# Mutational analysis of a minibinder against calmodulin-like protein 3

The target was rodent calmodulin-like protein 3.

Target sequence: MADQLTEEQIAEFKEAFSLFDKDGDGSITTQELGTVMRSLGQNPTEAELQGMVNEIDKDGNGTVDFPEFLTMMSRKMKDTDSEEEIREAFRVFDKDGNGFVSAAELRHVMTKLGEKLSDEEVDEMIQAADTDGDGQVNYEEFVHMLVSK

Starting binder sequence: PPLSPRERRLRRYTRRVREFVRQAQRVLRYSRDDDGAKAAIMYPLRAGAIIEKSDPEEQRVLRRATREVLREPK

Backbone model:
């Protein structure tokens, strides 16, 4: 966890955090969290800030100490690799290693997992993934589509 | 001002897409076997179905939400 942040990054985070630590007691309010992040060049949405507050302020005491803040920032930076992990999950089903997974196999998997998906819902999921309509899903392009601008 | 029906639907879809992507991340954090892979791909596929049935302006919002969950900070 700590290995994903350099010493220079940690020092930068501490300096920004310290500007808002008014009492010098090692904590800031959850209301100040967004301002600290923006001073570090981040641009979190209101929903993201609320989610972060909910994750770290479980006692509801309205404060965040620096170790909690650092852990949260480390998790945010680690999540940049999640896209490749999703690609690797699809790759488990790519028996030939050719970059494609059959639509029939994806349908079989979704049916076997026991979720109450209608045939229409499964059709929509497959159609969204099988952009060429050829019965083969190019999962690298699909994952790219999910994250593209 | 009150939200239009379109705005309410988009907020609901944005929340669902975020949840699906987070569930995929959670599964992948704890399991890398075939059963984990099956569970992990279902959530991106569900997110993709929501995106595909949305209009282009809504798709940009939903894809941004996906990026925010997967690639923070940006």
């Amino acid at each position: 966890m700590a290995d994903q942040l350099t010493e220079e990054q940690i020092a930068e985070f501490k300096e920004a955090f310290s500007l808002f630590d008014k009492d010098g007691d090692g904590s800031i309010t959850t209301q100040e969290l967004g301002t600290v992040m923006r001073s570090l060049g981040q641009n979190p949405t209101e929903a993201e800030l609320q989610g972060m507050v909910n994750e770290i302020d479980k006692d509801g005491n309205g404060t965040v100490d620096f170790p909690e803040f650092l852990t949260m920032m480390s998790r945010k930076m680690k999540d940049t690799d999640s896209e490749e992990e999703i690609r690797e999950a699809f790759r488990v089903f790519d028996k030939d290693g050719n970059g494609f997974v059959s639509a029939a196999e994806l349908r079989h998997v979704m049916t076997k997992l026991g979720e109450k998906l209608s045939d229409e819902e499964v059709d929509e999921m497959i159609q969204a993934a099988d952009t060429d309509g050829d019965g083969q899903v190019n999962y690298e392009e699909f994952v790219h589509m999910l994250v593209s601008k | 001002p009150p939200l239009s029906p379109r705005e309410r639907r988009l907020r609901r879809y944005t929340r669902r897409v975020r949840e699906f992507v987070r569930q995929a991340q959670r599964v992948l954090r704890y399991s890398r076997d075939d059963d984990g892979a099956k569970a992990a791909i279902m959530y991106p596929l569900r997110a993709g179905a929501i995106i595909e049935k949305s209009d282009p302006e809504e798709q940009r919002v939903l894809r941004r939400a996906t990026r925010e969950v997967l690639r923070e900070p940006k």

All structures and effects on binding were computed rather than measured.

## 1. Q25S

By prediction, Q25S was a large loss for binding relative to the starting sequence, the initial working design. Gln25, in binder helix 1, had hydrogen-bonded to target Ser82 and rested against it. The mutant could not be placed reliably on the target, possibly because serine was too short to reach this partner.

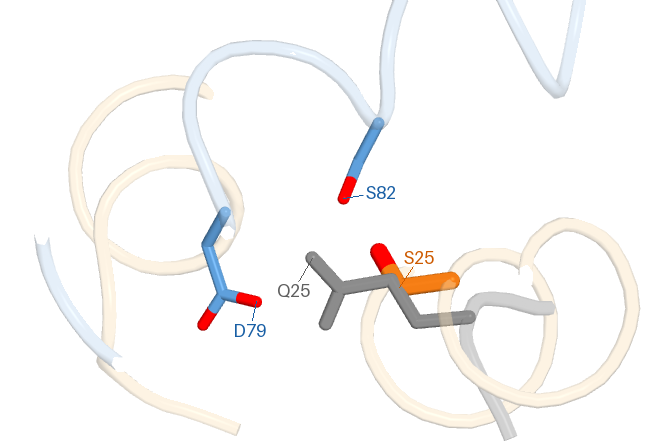
Q25S overlaid on the earlier pose, with the old side chain in gray, the new one in orange, and target Asp79 and Ser82 in blue. Only one of the repeated predictions is pictured each time, with dashes for its possible hydrogen bonds; a bond that most other predictions lack is treated as absent in the text.

## 2. A37K/L45V

The A37K/L45V change was predicted to hurt binding severely. In binder helix 2, Ala37 had contacted target Val92 and Phe93, while Leu45 sat among target Phe90, Met110, Met125 and Phe142. No dependable binding mode remained. A charge facing this nonpolar surface, an underfilled pocket, or both could have been responsible.

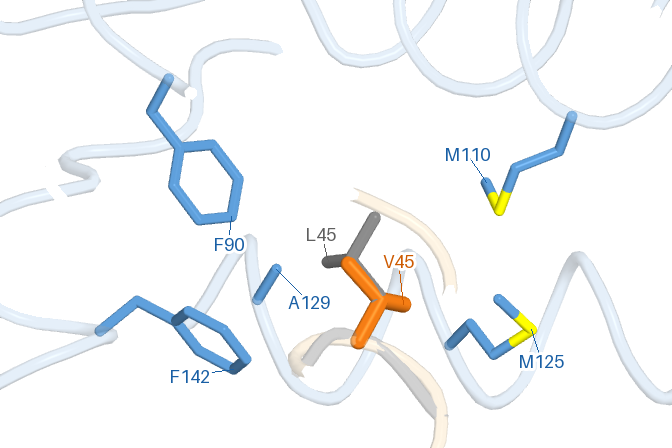
L45V overlaid on the earlier pose, among target Phe90, Met110, Met125 and Phe142.

## 3. R32E/E68Q

R32E/E68Q gave a far worse predicted binder. Binder loop residue Arg32 had formed a salt bridge with target Glu85, whereas Glu68 in binder helix 3 had no consistent partner. The mutant's placement was uncertain. Charge reversal beside Glu85 plausibly turned attraction into repulsion, although neither mutation was examined alone.

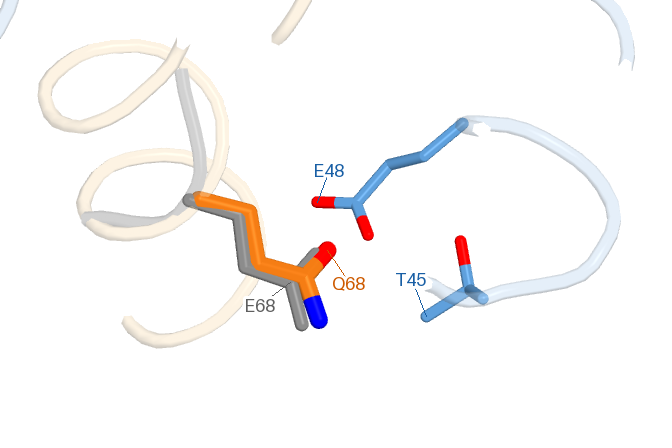
E68Q overlaid on the earlier pose, with target Thr45 and Glu48.

## 4. L28K

As modelled, L28K was a loss for binding. Leu28 in binder helix 1 had lain against target Glu85 and Ile86, and lysine kept only the Glu85 contact. The binder shifted, and its Arg63 lost contact with target Leu146 and hydrogen bonds to Ser148. Covering nonpolar Ile86 appeared more valuable than bringing a positive charge near Glu85.

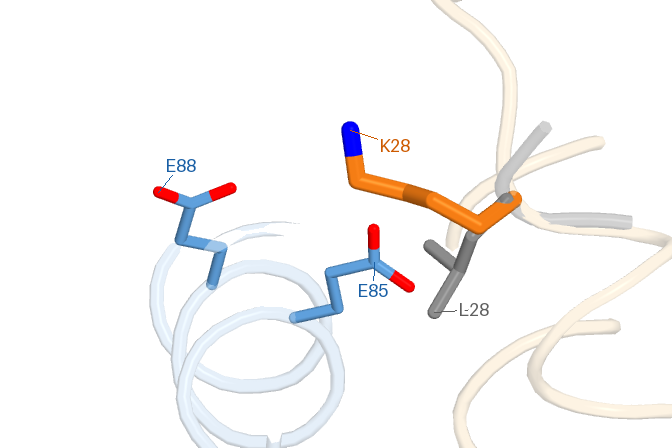
L28K near target Glu85 and Glu88, with the old binder overlaid on the new pose.

## 5. Y30R/K74Q

The Y30R/K74Q change was predicted to help binding, and this mutant became the working design. Neither position 30 in binder helix 1 nor the terminal position 74 engaged the target consistently, before or after mutation. Elsewhere, binder Asp34 gained contact with target Val92, and binder Ala37 lost contact with target Phe93. These small rearrangements did not clearly explain the gain.

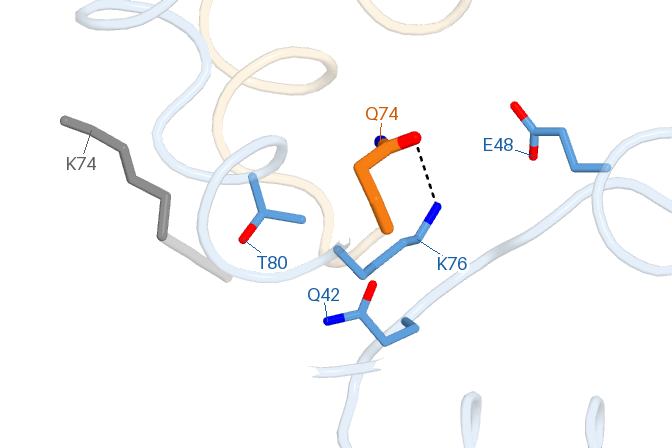
K74Q with target Gln42, Glu48, Lys76 and Thr80, the old binder overlaid on the new pose.

## 6. K38V/R63L

K38V/R63L produced a much poorer predicted binder, with no reliable pose. Lys38 in binder helix 2 had contacted target Phe93 and Val109. Arg63 in binder helix 3 had rested on target Leu146 and hydrogen-bonded to Ser148 and the Lys149 backbone. A leucine side chain cannot form those bonds to the target's C-terminus, which suggested a cause, though valine may also have contributed.

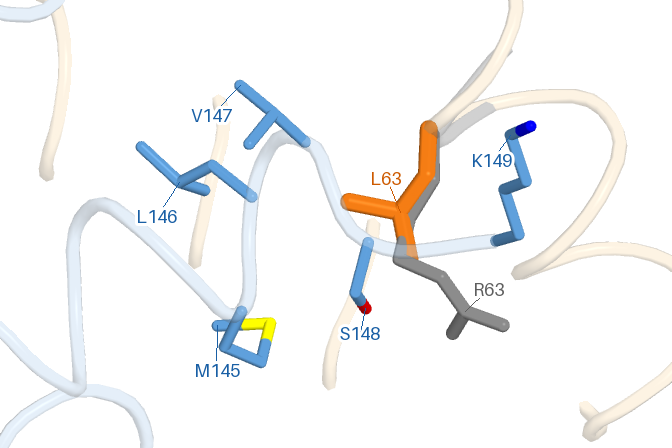
R63L overlaid on the earlier pose, beside target Met145 through Lys149.

## 7. A37V/R63N

In the calculations, A37V/R63N was a major loss for binding. The binder adopted a different pose. Its residue 37 left target Ala89 and Val92 for Glu121 and Met125, and its residue 63 exchanged the target's C-terminus for a hydrogen bond to Lys112. Valine may have crowded a tight site, and asparagine may have lacked arginine's reach and charge.

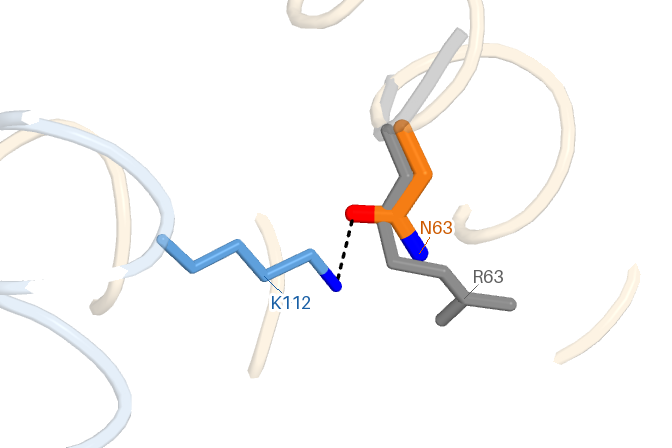
R63N beside target Lys112, with the old binder overlaid on the new pose.

## 8. L70H

The L70H change greatly weakened predicted binding. Leu70 in binder helix 3 had leaned on target Ser82. Histidine found no lasting partner, and the binder settled in another orientation. The position seemed to suit an aliphatic side chain better than a polar ring, although the modest original contact hardly explained so large an effect.

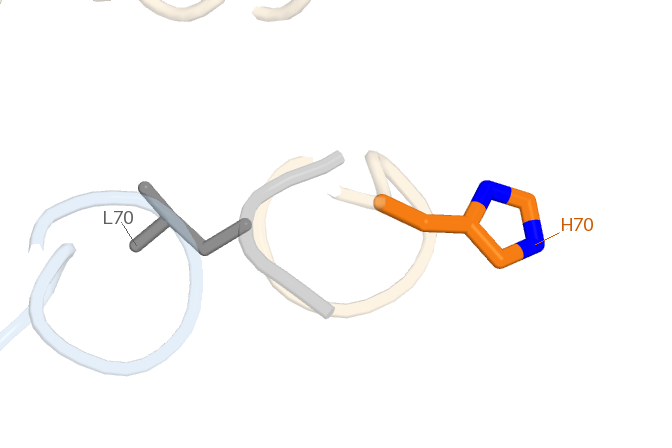
L70H with the old binder overlaid on the new pose and no target residue near enough to draw.

## 9. P44L/A49K

P44L/A49K yielded a far weaker binder by prediction. In binder helix 2, Pro44 had contacted target Ile86, and Ala49 had fitted against target Glu124 and Met125. No convincing complex was obtained, even though lysine might have paired with Glu124. Both mutations enlarged compact interface residues, so crowding at either site was a reasonable explanation.

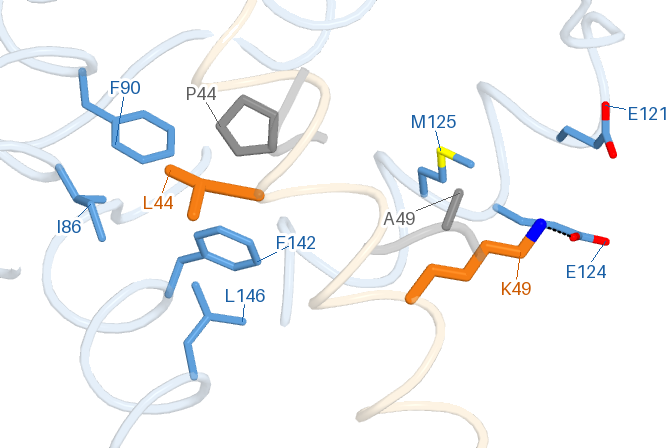
P44L/A49K with surrounding target residues, including Ile86, Phe90, Glu124 and Met125.

## 10. Q25R

By prediction, Q25R made little difference to binding, and the working design kept Gln25. Arginine preserved the hydrogen bond to target Ser82 but no longer packed against that residue. Taken with Q25S, this suggested that the position needed a polar side chain long enough to reach Ser82, with no evident benefit from positive charge.

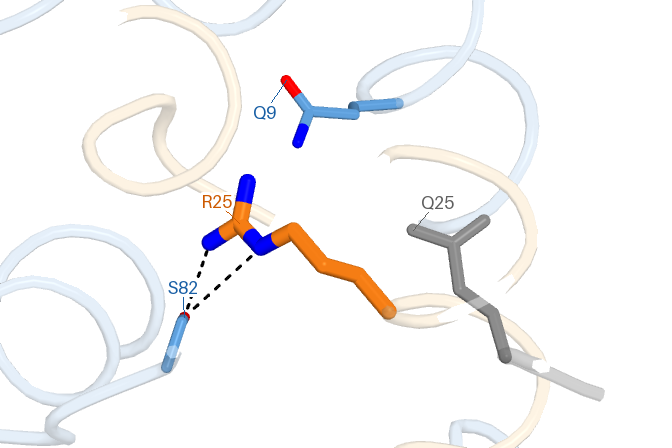
Q25R with target Gln9 and Ser82.

## 11. R26Q/Q74W

The R26Q/Q74W change was computed to hurt binding. Position 26 in binder helix 1 had no persistent target contact in either form. Binder Gln74 had also been unengaged, whereas Trp74 lay against target Lys78 and hydrogen-bonded through its backbone to target Gln4. The added contacts did not explain the decline; removing a positive charge from the binder of an acidic target was one possible cause.

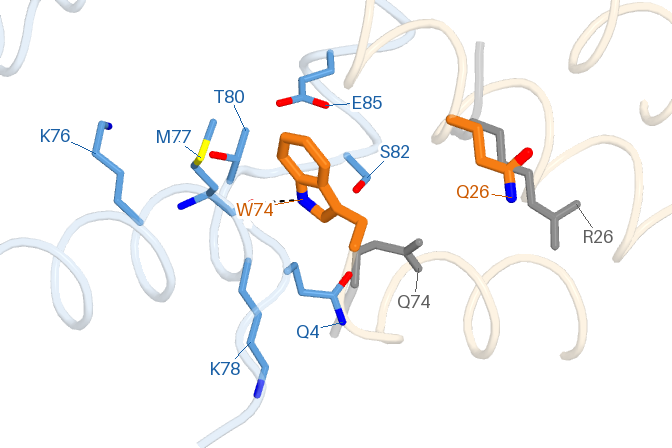
R26Q/Q74W with target residues including Gln4, Lys78, Ser82 and Glu85.

## 12. K38A

K38A gave a better predicted binder and was carried into the working design. Lysine had pressed against target Phe93 and Val109, while alanine only grazed these residues, Met110 and Leu113. Binder Ala37, Ile41 and Arg63 gained contacts with target Phe93, Met110 and Met145, respectively, although binder Asp34 parted from target Val92. Removing a long, charged side chain from a hydrophobic patch probably let helix 2 sit more snugly.

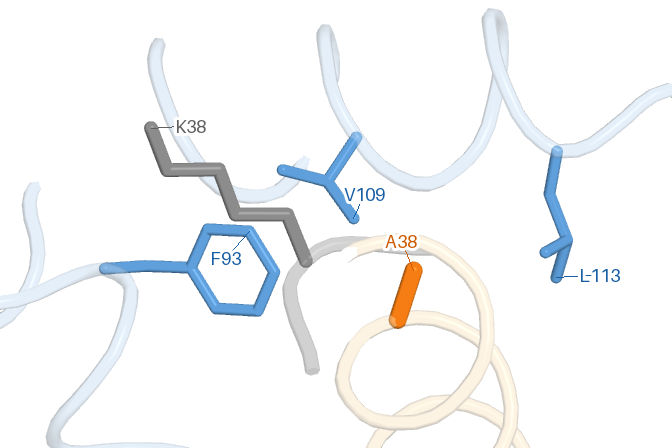
K38A facing target Phe93, Val109 and Leu113.

## 13. L70Y

As modelled, L70Y was a large loss for binding. Where binder Leu70 had contacted target Ser82, tyrosine reached Ile86, Leu146 and Val147. The pose shifted, however: binder Arg46 lost its salt bridge to target Glu121, and binder Arg63 lost its contact with target Met145 and a hydrogen bond to Ser148. As with histidine, a ring here apparently could not fit without displacing the binder.

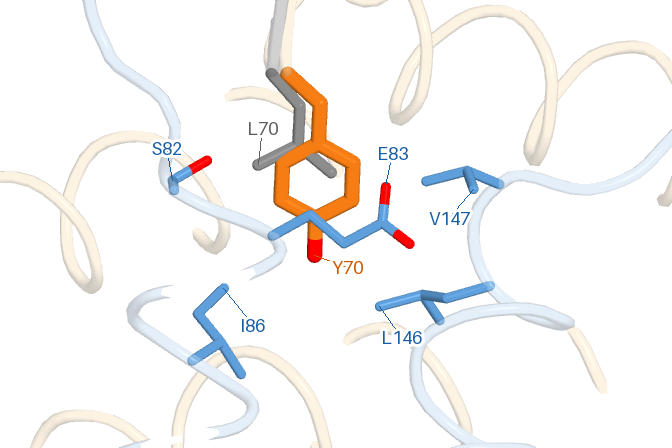
L70Y near target Ser82, Ile86, Leu146 and Val147, with the old binder overlaid on the new pose.

## 14. P73A

The P73A change sharply reduced predicted binding. Pro73, in the binder's terminal loop, had no stable target contact in the working design, and alanine merely brushed target Asp79 and Thr80. The contacts did not account for the result. Proline's restriction of the backbone may have helped hold the tail in a useful conformation.

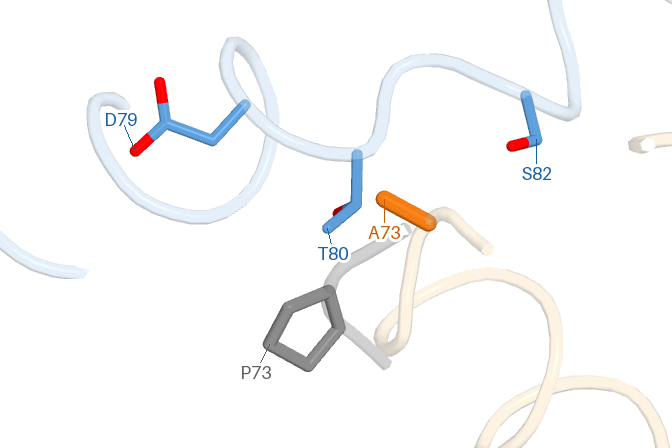
P73A near target Asp79, Thr80 and Ser82, with the old binder overlaid on the new pose.

## 15. G48W/A49Y

G48W/A49Y made a much worse predicted binder. Gly48 in binder helix 2 had only skimmed target Ala128, Phe142 and Leu146; tryptophan packed against these and Met145 and hydrogen-bonded to the Ala128 backbone. Binder Tyr49 kept alanine's partners and added a hydrogen bond to target Glu124.

Despite further new contacts elsewhere, binder Ile41 lost target Met110, and binder Leu45 lost target Phe90 and Met125. The added bulk seemed to pry the central residues away from their pocket.

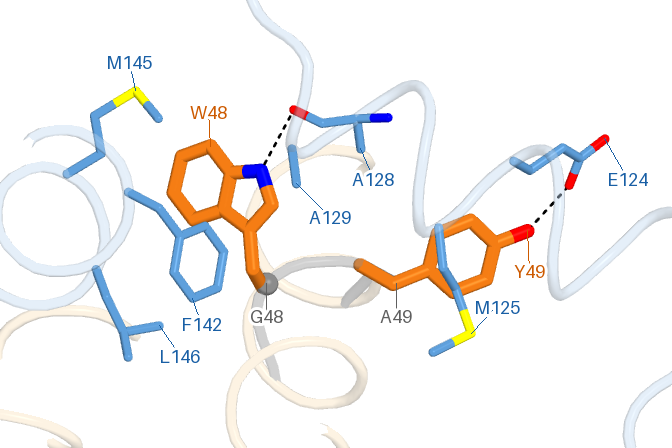
G48W/A49Y among target Glu124, Met125, Ala128 and Phe142, with the old binder overlaid on the new pose.

## 16. L45F/Q74N

In the calculations, L45F/Q74N was a severe loss for binding. Binder Phe45 retained leucine's partners and also reached target Leu106 and Ala129, while binder Asn74 scarcely met target Lys78. However, binder Ile41 and Met42 both lost target Met110, and binder Pro44 lost target Ile86. Phenylalanine probably overfilled the pocket at its neighbours' expense, though its effect was not isolated.

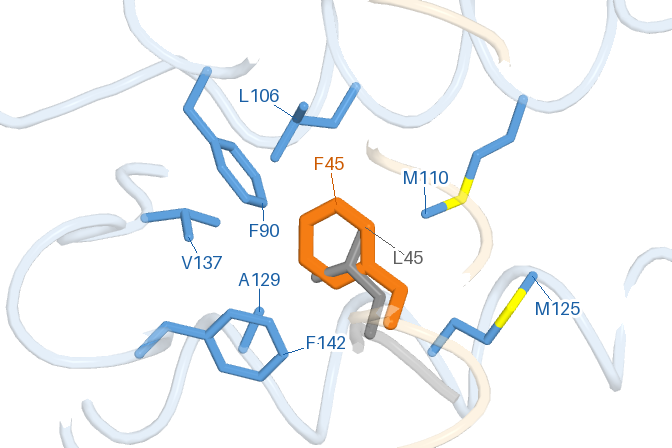
L45F among target Phe90, Leu106, Met110, Met125, Ala129 and Phe142.

## 17. R30Q/D34E

The R30Q/D34E change was predicted to help binding, and both mutations entered the working design. Binder position 30 still had no regular partner. In binder helix 2, Asp34 had only lightly touched target Val92 and Phe93, whereas glutamate packed against Phe93, perhaps through its extra methylene group. Binder Leu70 gained target Ile86, and binder Thr66 traded packing on target Leu146 for a hydrogen bond to its backbone. The benefit could not be assigned to either mutation alone.

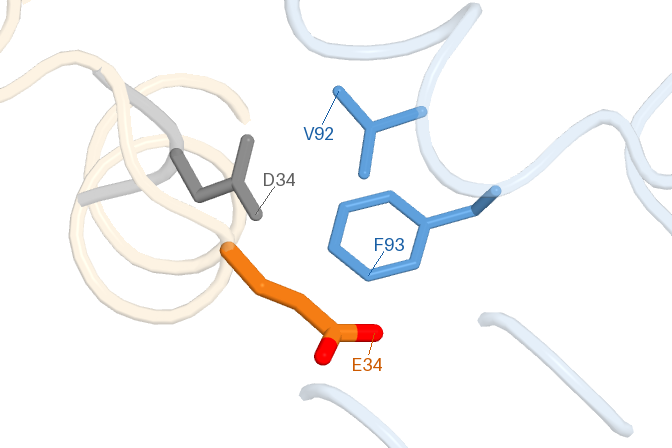
D34E beside target Val92 and Phe93.

## 18. A37F/L45I

A37F/L45I resulted in a far poorer predicted binder, docked in a different way. Binder residue 37 moved from target Ala89, Val92 and Phe93 to Glu121, Glu124 and Met125. Binder residue 45 kept target Phe90 but exchanged its other partners for Ala89, Leu106 and Val109. The similar relocation with A37V/R63N suggested that position 37 had little spare room, although β-branched isoleucine may also have fitted badly.

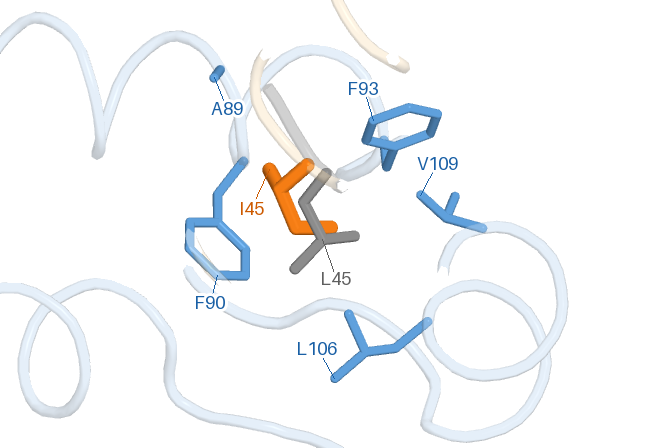
L45I among target Ala89, Phe90, Leu106 and Val109, with the old binder overlaid on the new pose.

## 19. T66R

By prediction, T66R was a major loss for binding. In binder helix 3, arginine lay against target Leu146 but lacked threonine's hydrogen bond to that residue's backbone. Some contacts formed elsewhere, yet binder Gln25, Leu45 and Arg63 lost packing with target Ser82, Met110 and Met145, respectively. Accommodating the long, charged side chain appeared to disturb the fit of all three helices.

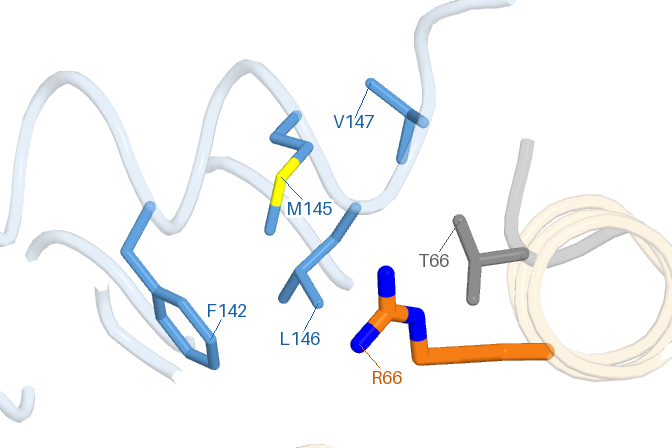
T66R beside target Phe142, Met145, Leu146 and Val147.

## Final design and interface preferences

The best design was the mutant from section 17. It carried Y30Q/D34E/K38A/K74Q relative to the start and was predicted to bind far better, with a confidently modelled interface.

Final binder sequence: PPLSPRERRLRRYTRRVREFVRQAQRVLRQSRDEDGAAAAIMYPLRAGAIIEKSDPEEQRVLRRATREVLREPQ

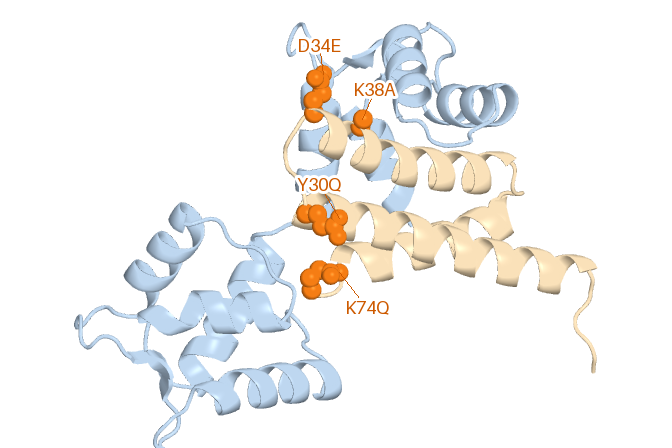
The final complex, with the target in pale blue, the binder in pale orange and side chains differing from the start as orange spheres.

The predictions favored a binder whose helix 2 laid medium-sized nonpolar side chains (Ile41, Met42 and Leu45) into the target surface formed by Phe90, Phe93, Met110, Met125 and Phe142. Around these, the preferred binder residues were compact: Ala37, Ala38, Pro44, Gly48 and Ala49. Of those five positions, only 38 was varied alone. At the edges, binder Glu34 met target Phe93, and binder Arg46 paired with target Glu121.

In binder helix 1, the models favored a long hydrogen-bonding residue at 25 for target Ser82 and leucine at 28 for target Ile86. In binder helix 3, Arg63, Thr66 and Arg67 hydrogen-bonded to the target's C-terminal backbone. Further along the binder, leucine was preferred at 70 and proline at 73, which contacted target Leu5 and Met77 in the final complex.

The predictions disfavored lysine against nonpolar target patches, rings at binder position 70, and mutants that resized Leu45 or added bulk around it. Larger side chains often gained contacts of their own while predicted binding fell, so preserving the fit of the whole interface appeared to matter more than enlarging any one part of it.